Designing a minibinder against a Streptomyces tetratricopeptide repeat protein

Target, a tetratricopeptide repeat protein from Streptomyces goshikiensis (possibly one domain of it): MGLVTRWFVTWLWAAALLEGVLTDRLRVLGPEHPHTLATRLDVARWLTNAGEYGRATAELYALLPEQIDALGADHPSVEATRAALSRASTQNSAAPTPTDD

Starting binder, 88 residues: SLLKKLNTLAEVFRIIGGIMEDVQKLPPSERKEPYRKYLNQILEVLHKYGVEEEKIEKVKKIKEELEKNGYKDAPEKLMEIVEILMEN

The predicted pose of the binder on its target:
């Protein structure tokens, strides 16, 4: 298993653990709490780092309107989520390699 | 408490994410100082939230091991830090 694969596997596992943190924050703080929303962004960032670009894009797309509703369109977290969404969606749509699947 | 543990984990995950975003882009020869800086930030978070001294010492040992081996095992060792912080 190469070095890139080691980081990929490690970060997918880390994303799963962070989803556990998110589940607990949802229960304790509720879905609109700034810390809960921040954890959702962090989960999506870890999915992007793990090569799970489709999942990350879907999560960020869902997160953005909820952040705006809860925190306001001018909140710094909204811009951070837009940047993360752009990064994940760009890699999800990266130029196709004409290789076998 | 649960809230203290959640805050600690969330901040540590964010710092580790910063390692991926900022340090892994650098040539290996330039990674020592940024790795040291990020690992010190993790220790600062642990002190901020009053993490048990036993756990802090384990994290310090991991930092020393990484420095000695040129950060070759960084993915695995960073996850060991997370596992330590997840323990009761």
């Amino acid at each position: 298993m190469g070095l890139v694969t080691r980081w990929f596997v490690t970060w997918l596992w880390a994303a799963a653990l962070l989803e556990g943190v998110l589940t607990d924050r949802l229960r304790v703080l509720g879905p609109e709490h700034p810390h809960t929303l921040a954890t959702r962004l962090d989960v999506a960032r870890w999915l992007t780092n793990a090569g799970e670009y489709g999942r990350a894009t879907a999560e960020l797309y869902a997160l953005l309107p909820e952040q705006i509703d809860a925190l306001g369109a001018d909140h710094p977290s909204v811009e951070a989520t837009r940047a993360a969404l752009s990064r994940a969606s760009t890699q999800n749509s990266a130029a196709p390699t004409p290789t076998d699947d | 408490s649960l809230l203290k543990k959640l805050n600690t984990l969330a901040e540590v995950f964010r710092i580790i994410g910063g390692i991926m975003e900022d340090v892994q882009k650098l040539p290996p020869s330039e990674r020592k100082e940024p790795y040291r800086k990020y690992l010190n930030q993790i220790l600062e978070v642990l002190h901020k939230y009053g993490v048990e001294e036993e756990k802090i010492e384990k994290v310090k040992k991991i930092k020393e091991e990484l420095e000695k081996n040129g950060y070759k095992d960084a993915p695995e060792k960073l996850m060991e830090i997370v596992e330590i912080l997840m323990e009761n």

The target site is helical and rich in nonpolar side chains, including Trp7, Trp11, Trp13, Leu17, Leu18, Val21 and Trp46, with charged residues such as Arg6, Arg25 and Arg45 alongside. The starting binder meets it with helices 1 and 4. All structures and outcomes here come from computation, with no experimental measurement. Each round mutates the baseline, the best design so far, and is compared with it.

Round 1. In binder helix 4, Ala74 and Leu78 both lie against target Trp7. What do the larger side chains of A74L and L78F do? Prediction: Binding is expected to be essentially unchanged, and the baseline stays. Both still meet Trp7, but binder Gln24 loses it, so the extra bulk may merely trade one contact for another.

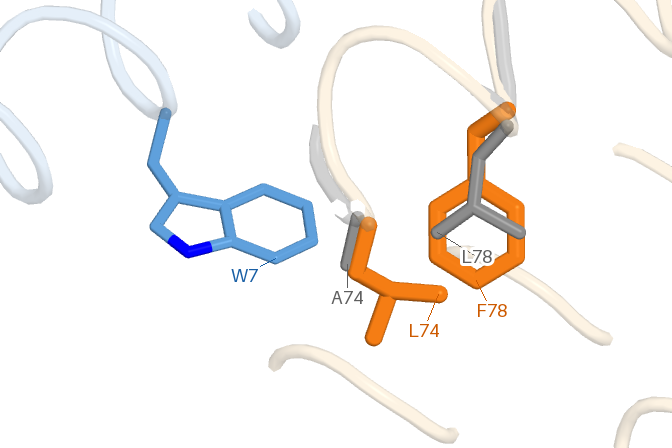
A74L and L78F beside target Trp7, with old side chains gray, new ones orange and target residues blue. The close-ups each come from a single predicted structure, whose polar contacts are dashed; some don't hold up in repeat predictions, and the text doesn't count them.

Round 2. Binder Arg14 in helix 1 forms a salt bridge with target Asp42, close to the like charge of Arg45. The backbone of binder Lys72 hydrogen-bonds to target Arg6. How do R14K and K72A fare? Prediction: The variant ranks lower and is dropped. All those interactions persist, so the contacts do not explain the decline.

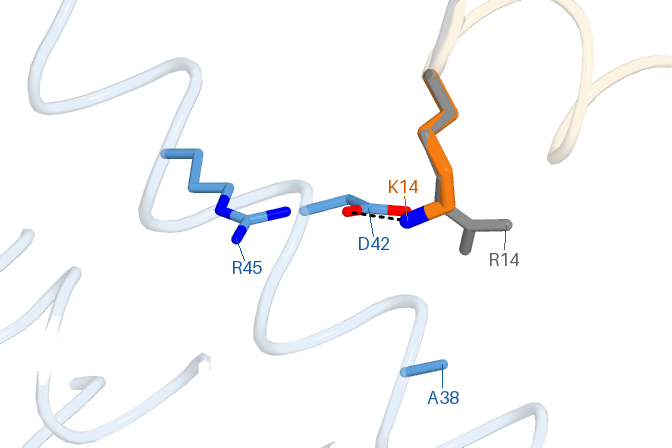
R14K with target Ala38, Asp42 and Arg45.

Round 3. Binder Phe13 in helix 1 sits among target Ala14, Leu17, Leu18 and Trp46, while binder Pro75 in helix 4 meets Arg6, Trp7 and Thr10. What follows from F13V with P75V? Prediction: The pair is predicted to be strongly deleterious and is discarded. No reliable binding arrangement emerges. Valine probably cannot fill the ring's space, though the proline change may contribute.

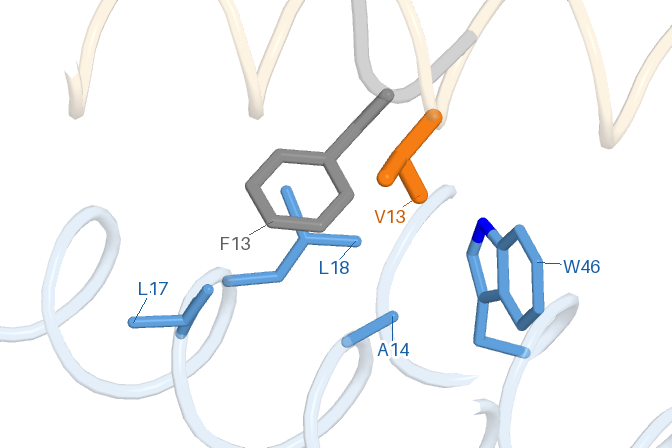
F13V with target Ala14, Leu17, Leu18 and Trp46.

Round 4. Binder Ile16 in helix 1 touches target Trp46, and binder Glu83 in helix 4 rests against target Trp13. What is the effect of I16V and E83Q? Prediction: Together they are predicted to be neutral, leaving the baseline in place. Val16 meets Trp46 and Trp11, and Gln83 keeps Trp13, suggesting that this contact needs no charge.

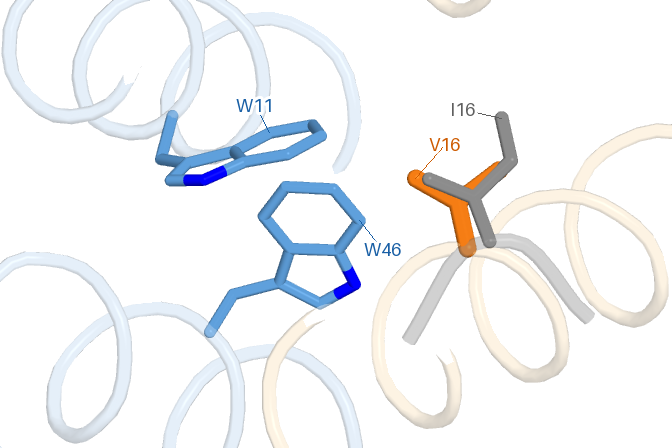
I16V with target Trp11 and Trp46.

Round 5. In helix 4, binder Asp73 forms a salt bridge with target Arg6, and binder Val82 grazes target Leu17. What happens with D73L and V82I? Prediction: This is a better predicted binder and becomes the baseline. Leu73 gives up the salt bridge and finds no lasting partner, while Ile82 brushes Leu17 and Trp46. Binder Met79 also reaches Trp46. Improved nonpolar packing may outweigh the lost charge pair, but neither mutation is tested alone.

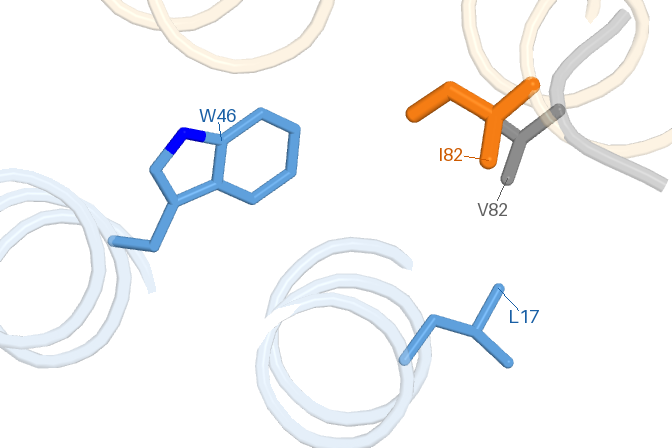
V82I with target Leu17 and Trp46.

Round 6. Binder Gly17 in helix 1 has no side chain and only skims target Trp46 and Asn49. What does G17F do? Prediction: Predicted binding is improved, and the mutation joins the baseline. The ring nestles against target Trp11, Arg45, Trp46 and Asn49, and binder Glu21 gains a hydrogen bond to Asn49. Phenylalanine likely fills a vacant space, covering tryptophan surface that glycine leaves open.

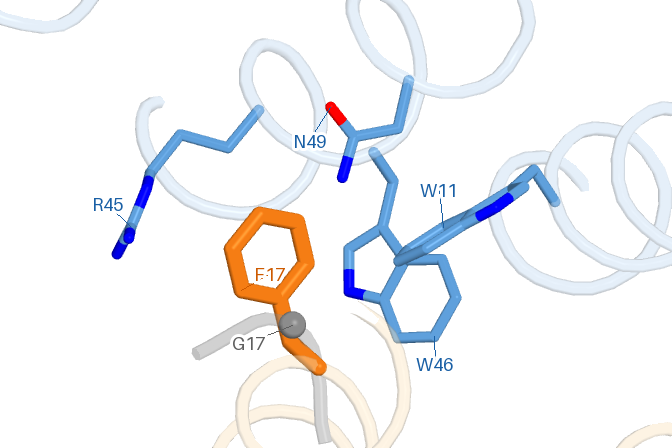
G17F with target Trp11, Arg45, Trp46 and Asn49.

Round 7. Binder Phe13 occupies the target's Ala14, Leu17, Leu18 and Trp46 patch, and binder Glu76 in helix 4 pairs with target Arg6. How does F13M with E76D compare? Prediction: It ranks far lower and is set aside. Asp76 preserves the salt bridge, but Met13 loses Leu17 and Trp46. That points toward the missing ring as the cause, without isolating it.

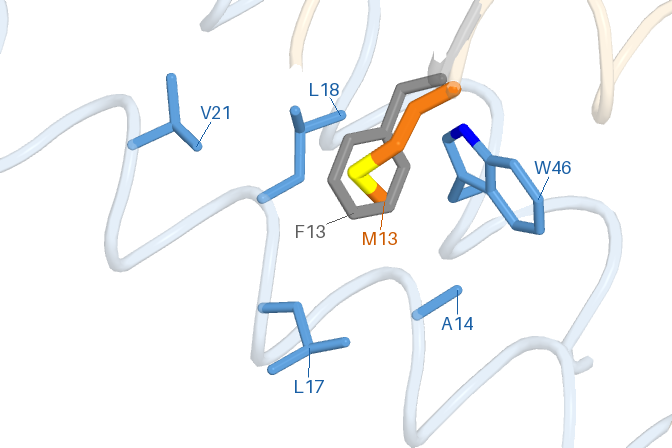
F13M with target Ala14, Leu17, Leu18, Val21 and Trp46.

Round 8. Binder Phe17 contacts target Trp11, Arg45, Trp46 and Asn49. What comes of F17M, which substitutes a flexible chain? Prediction: The mutation is predicted to be harmful, so Phe17 stays. Methionine meets Asp42, Arg45 and Trp46 but leaves Trp11 and Asn49. A broad, flat ring seems to span this space better.

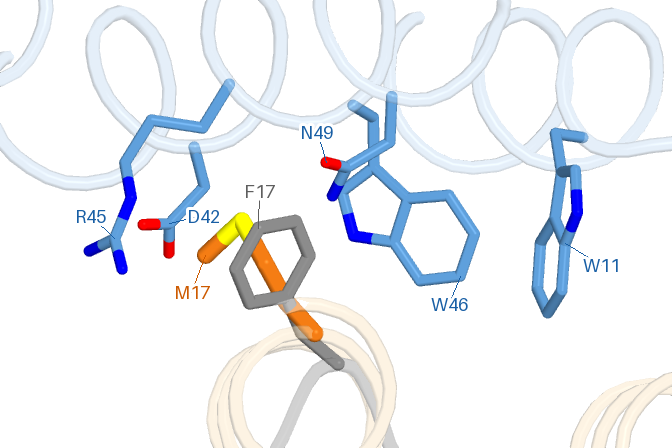
F17M with target Trp11, Asp42, Arg45, Trp46 and Asn49.

Round 9. Binder Glu76 forms a salt bridge with target Arg6. What happens when E76A removes the charge? Prediction: The change is predicted to be harmless but brings no gain, so the baseline keeps Glu76. Alanine hardly reaches Arg6. The bridge apparently adds little, perhaps because water competes for both charges.

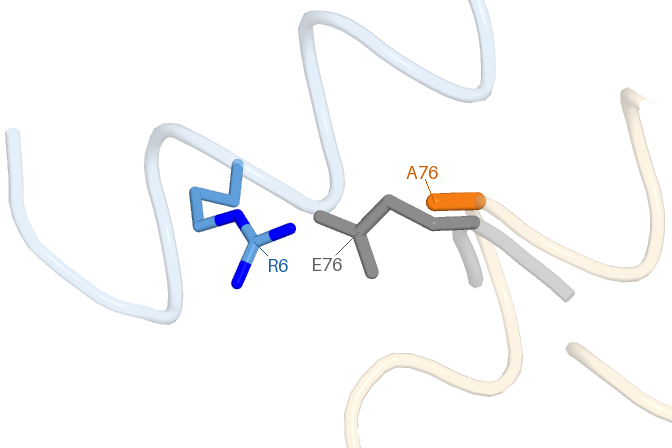
E76A with target Arg6.

Round 10. In helix 1, binder Leu6 lies against target Val21, Asp24 and Arg25, and binder Arg14 pairs with target Asp42. What do L6Y and R14P do? Prediction: The result is a much poorer predicted binder and is not kept. The model cannot place it with confidence. Proline lacks the backbone hydrogen a helix needs, and tyrosine may crowd the leucine's site; either could be responsible.

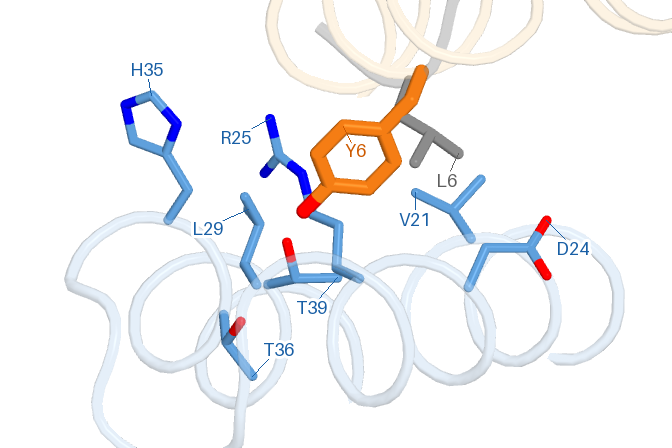
L6Y, overlaid on the earlier design's pose, with target residues including Val21, Asp24 and Arg25.

Round 11. Binder Leu9 in helix 1 touches target Val21, and binder Glu83 leans on target Trp13. How do L9M and E83S fare? Prediction: Predicted binding is reduced, and the baseline stands. Met9 retains Val21, but Ser83 slips off Trp13. Since glutamine was tolerated in round 4, length may matter at position 83, although Met9 could share the blame.

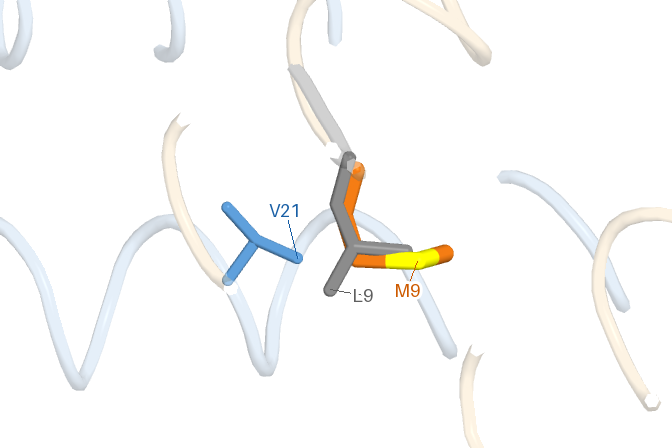
L9M with target Val21.

Round 12. Binder Phe17 meets target Trp11, Arg45, Trp46 and Asn49, and binder Glu21, a helical turn away, hydrogen-bonds to Asn49. What is the outcome of F17W with E21S? Prediction: The pair ranks lower and is dropped. Trp17 misses Trp11 despite its size, and Ser21 loses the hydrogen bond. A poorer ring fit, a shorter reach or both could account for this.

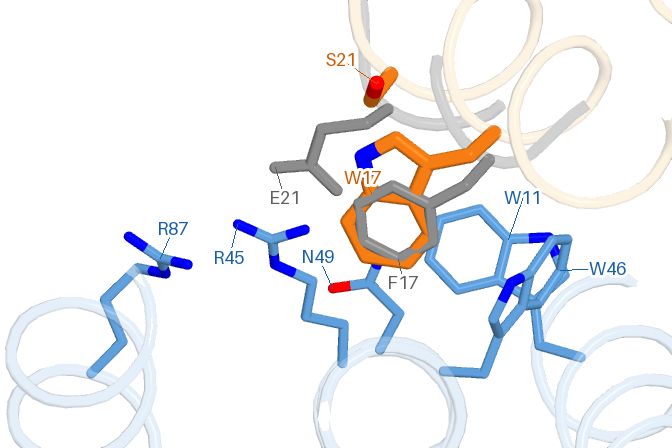
F17W and E21S with target Trp11, Arg45, Trp46, Asn49 and Arg87.

Round 13. Binder Phe13 and Met79, from helices 1 and 4, both touch target Ala14. Phe13 also meets Leu17, Leu18 and Trp46, and Met79 meets Thr10 and Trp13. What do F13L and M79A do? Prediction: They are predicted to be very harmful and are discarded. No dependable complex is modelled. Shrinking both side chains probably hollows out the center of the interface.

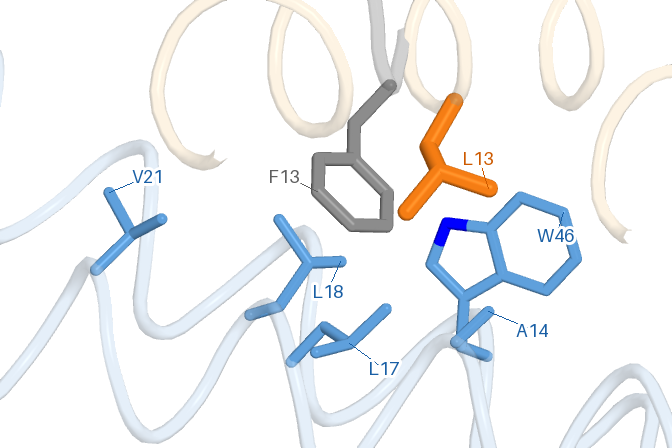
F13L with target Ala14, Leu17, Leu18, Val21 and Trp46.

Round 14. Binder Ile82 makes glancing contact with target Leu17. What does the longer side chain of I82M do? Prediction: This is a poorer predicted binder, so Ile82 remains. Methionine touches Leu17 just as lightly, leaving the result unexplained by contacts. Isoleucine's branched shape may fit the binder's own core better.

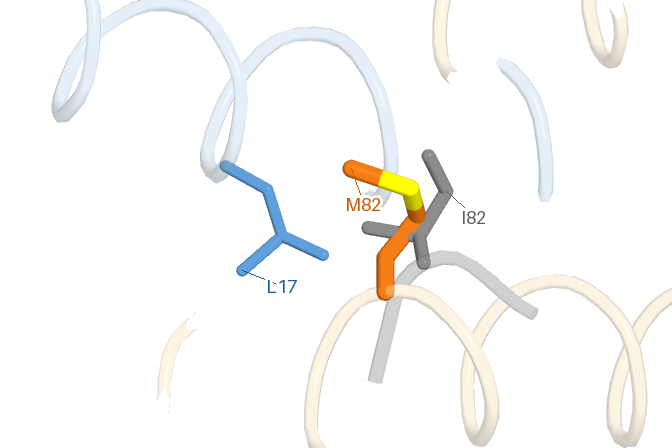
I82M with target Leu17.

Round 15. Binder Arg14 pairs with target Asp42, while binder Arg31 in helix 2 has no persistent partner on the target. What follows from R14A and R31Y? Prediction: The pair is predicted to be beneficial and enters the baseline. Ala14 gives up the salt bridge, but Tyr31 lies against target Trp7 and hydrogen-bonds to it. Binder Val23 also reaches Trp7, and binder Gln24 gains a hydrogen bond to Trp11. Enclosing these tryptophans plausibly helps, though the mutations' separate shares are unknown.

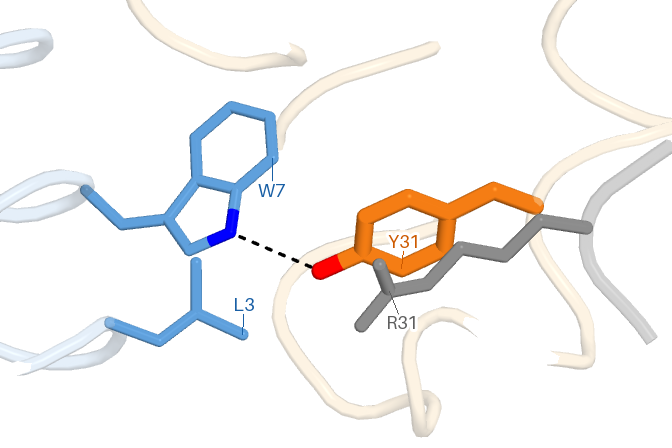
R31Y with target Leu3 and Trp7, the old binder overlaid on the new pose.

Round 16. Binder Leu3 in helix 1 touches target Leu29, and binder Pro28, in a loop, touches the target's Leu3. How do L3Q and P28D fare? Prediction: The variant ranks far lower and is not kept. Gln3 shifts to target Val28, Asp28 finds no stable partner, and binder Tyr31 loses Trp7. Polar groups likely suit these leucines poorly, and removing proline may also reshape the loop.

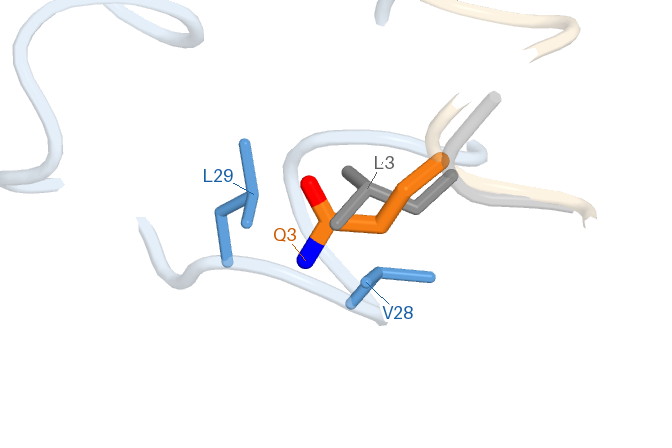
L3Q with target Val28 and Leu29.

Round 17. Binder Pro75 rests against target Arg6 and Trp7. What is the effect of P75G? Prediction: Predicted binding is reduced, so proline stays. Glycine only grazes Trp7 and Thr10, while binder Val23 loses Trp7 and binder Gln24 loses Trp11. Proline probably supplies both nonpolar surface and rigidity that keeps this region seated.

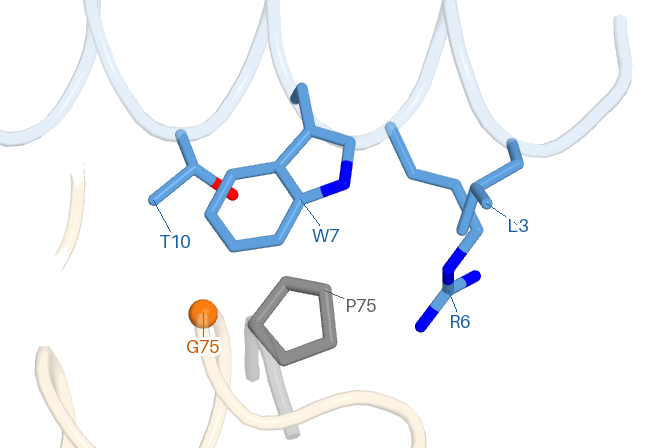
P75G with target Leu3, Arg6, Trp7 and Thr10.

Round 18. In helix 1, binder Leu2 touches target Val28, and binder Val23 touches target Trp7. What happens with L2E and V23F? Prediction: The combination is predicted to be strongly deleterious, and the baseline holds. Glu2 keeps Val28 and pairs with target Arg27, but sits near the like charge of Asp24. Phe23 meets Trp7, while binder Tyr31 no longer lies against it. Repulsion, crowding or both may be at work.

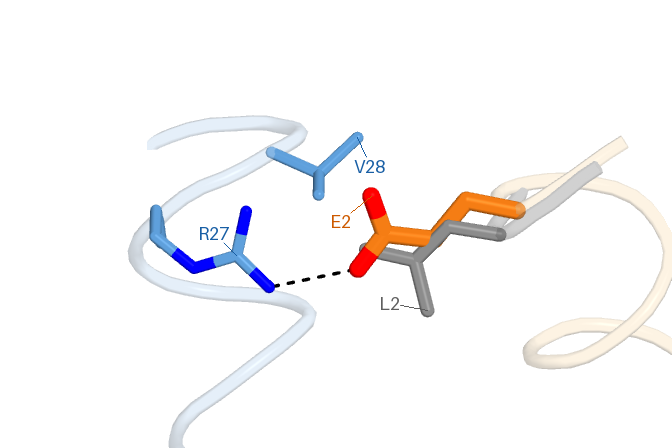
L2E with target Arg27 and Val28.

Round 19. Binder Glu21 lies along target Trp11 and hydrogen-bonds to Asn49. What does E21D, shorter by one carbon, do? Prediction: It is a far poorer predicted binder and is discarded. Aspartate keeps the hydrogen bond but loses Trp11, and binder Pro28 and Tyr31 part from target Leu3 and Trp7. Glutamate's length apparently lets it serve both partners without disturbing the fit nearby.

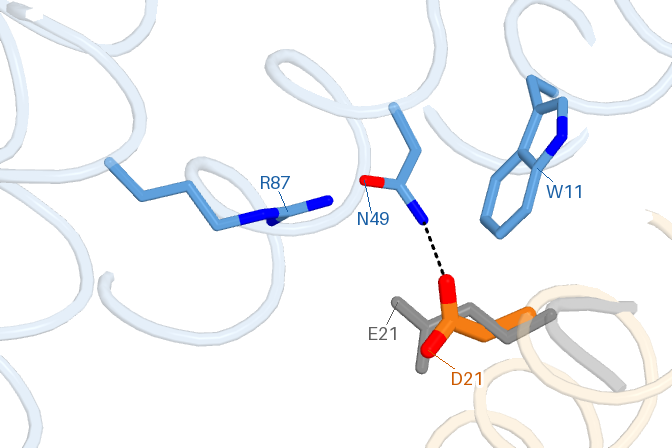
E21D with target Trp11, Asn49 and Arg87.

The best design overall comes from round 15 and carries R14A, G17F, R31Y, D73L and V82I. It ranks far higher than the start, and its interface is predicted with confidence.

Final binder: SLLKKLNTLAEVFAIIFGIMEDVQKLPPSEYKEPYRKYLNQILEVLHKYGVEEEKIEKVKKIKEELEKNGYKLAPEKLMEIIEILMEN

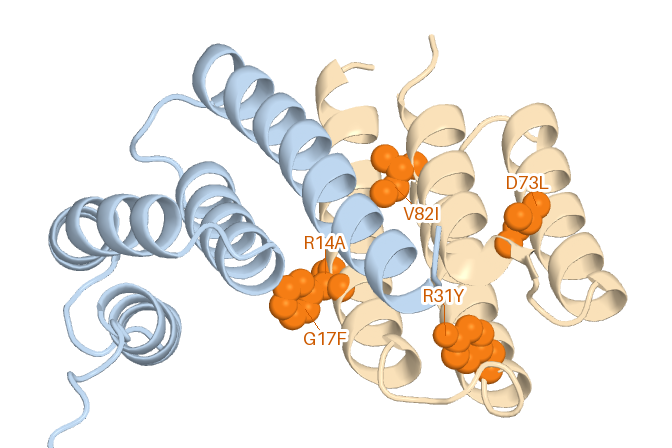
The final complex, with the target pale blue, the binder pale orange and side chains that differ from the start as orange spheres.

What does this target want from a binder? The predictions favor close nonpolar packing around its tryptophans and leucines. Binder Phe17 fits between target Trp11 and Trp46 better than glycine or methionine. Binder Phe13 appears to anchor the Ala14, Leu17, Leu18 and Trp46 patch, with Met79 beside it: every variant replacing Phe13 ranks far lower, though each carries a second mutation.

Around target Trp7, the favored binder arrangement is a rigid Pro75, a compact Val23 and an aromatic, hydrogen-bonding Tyr31. Binder position 21 prefers glutamate's reach to target Trp11 and Asn49, and position 82 prefers isoleucine to methionine. Paired mutations suggest keeping binder leucines at 2, 3 and 6, proline at 28 and a long side chain at 83.

The salt bridges from binder positions 14, 73 and 76 appear dispensable. The predictions argue against shrinking the central nonpolar residues, putting polar groups against the target's leucines, placing proline within helix 1, and adding bulk where the binder already fits closely.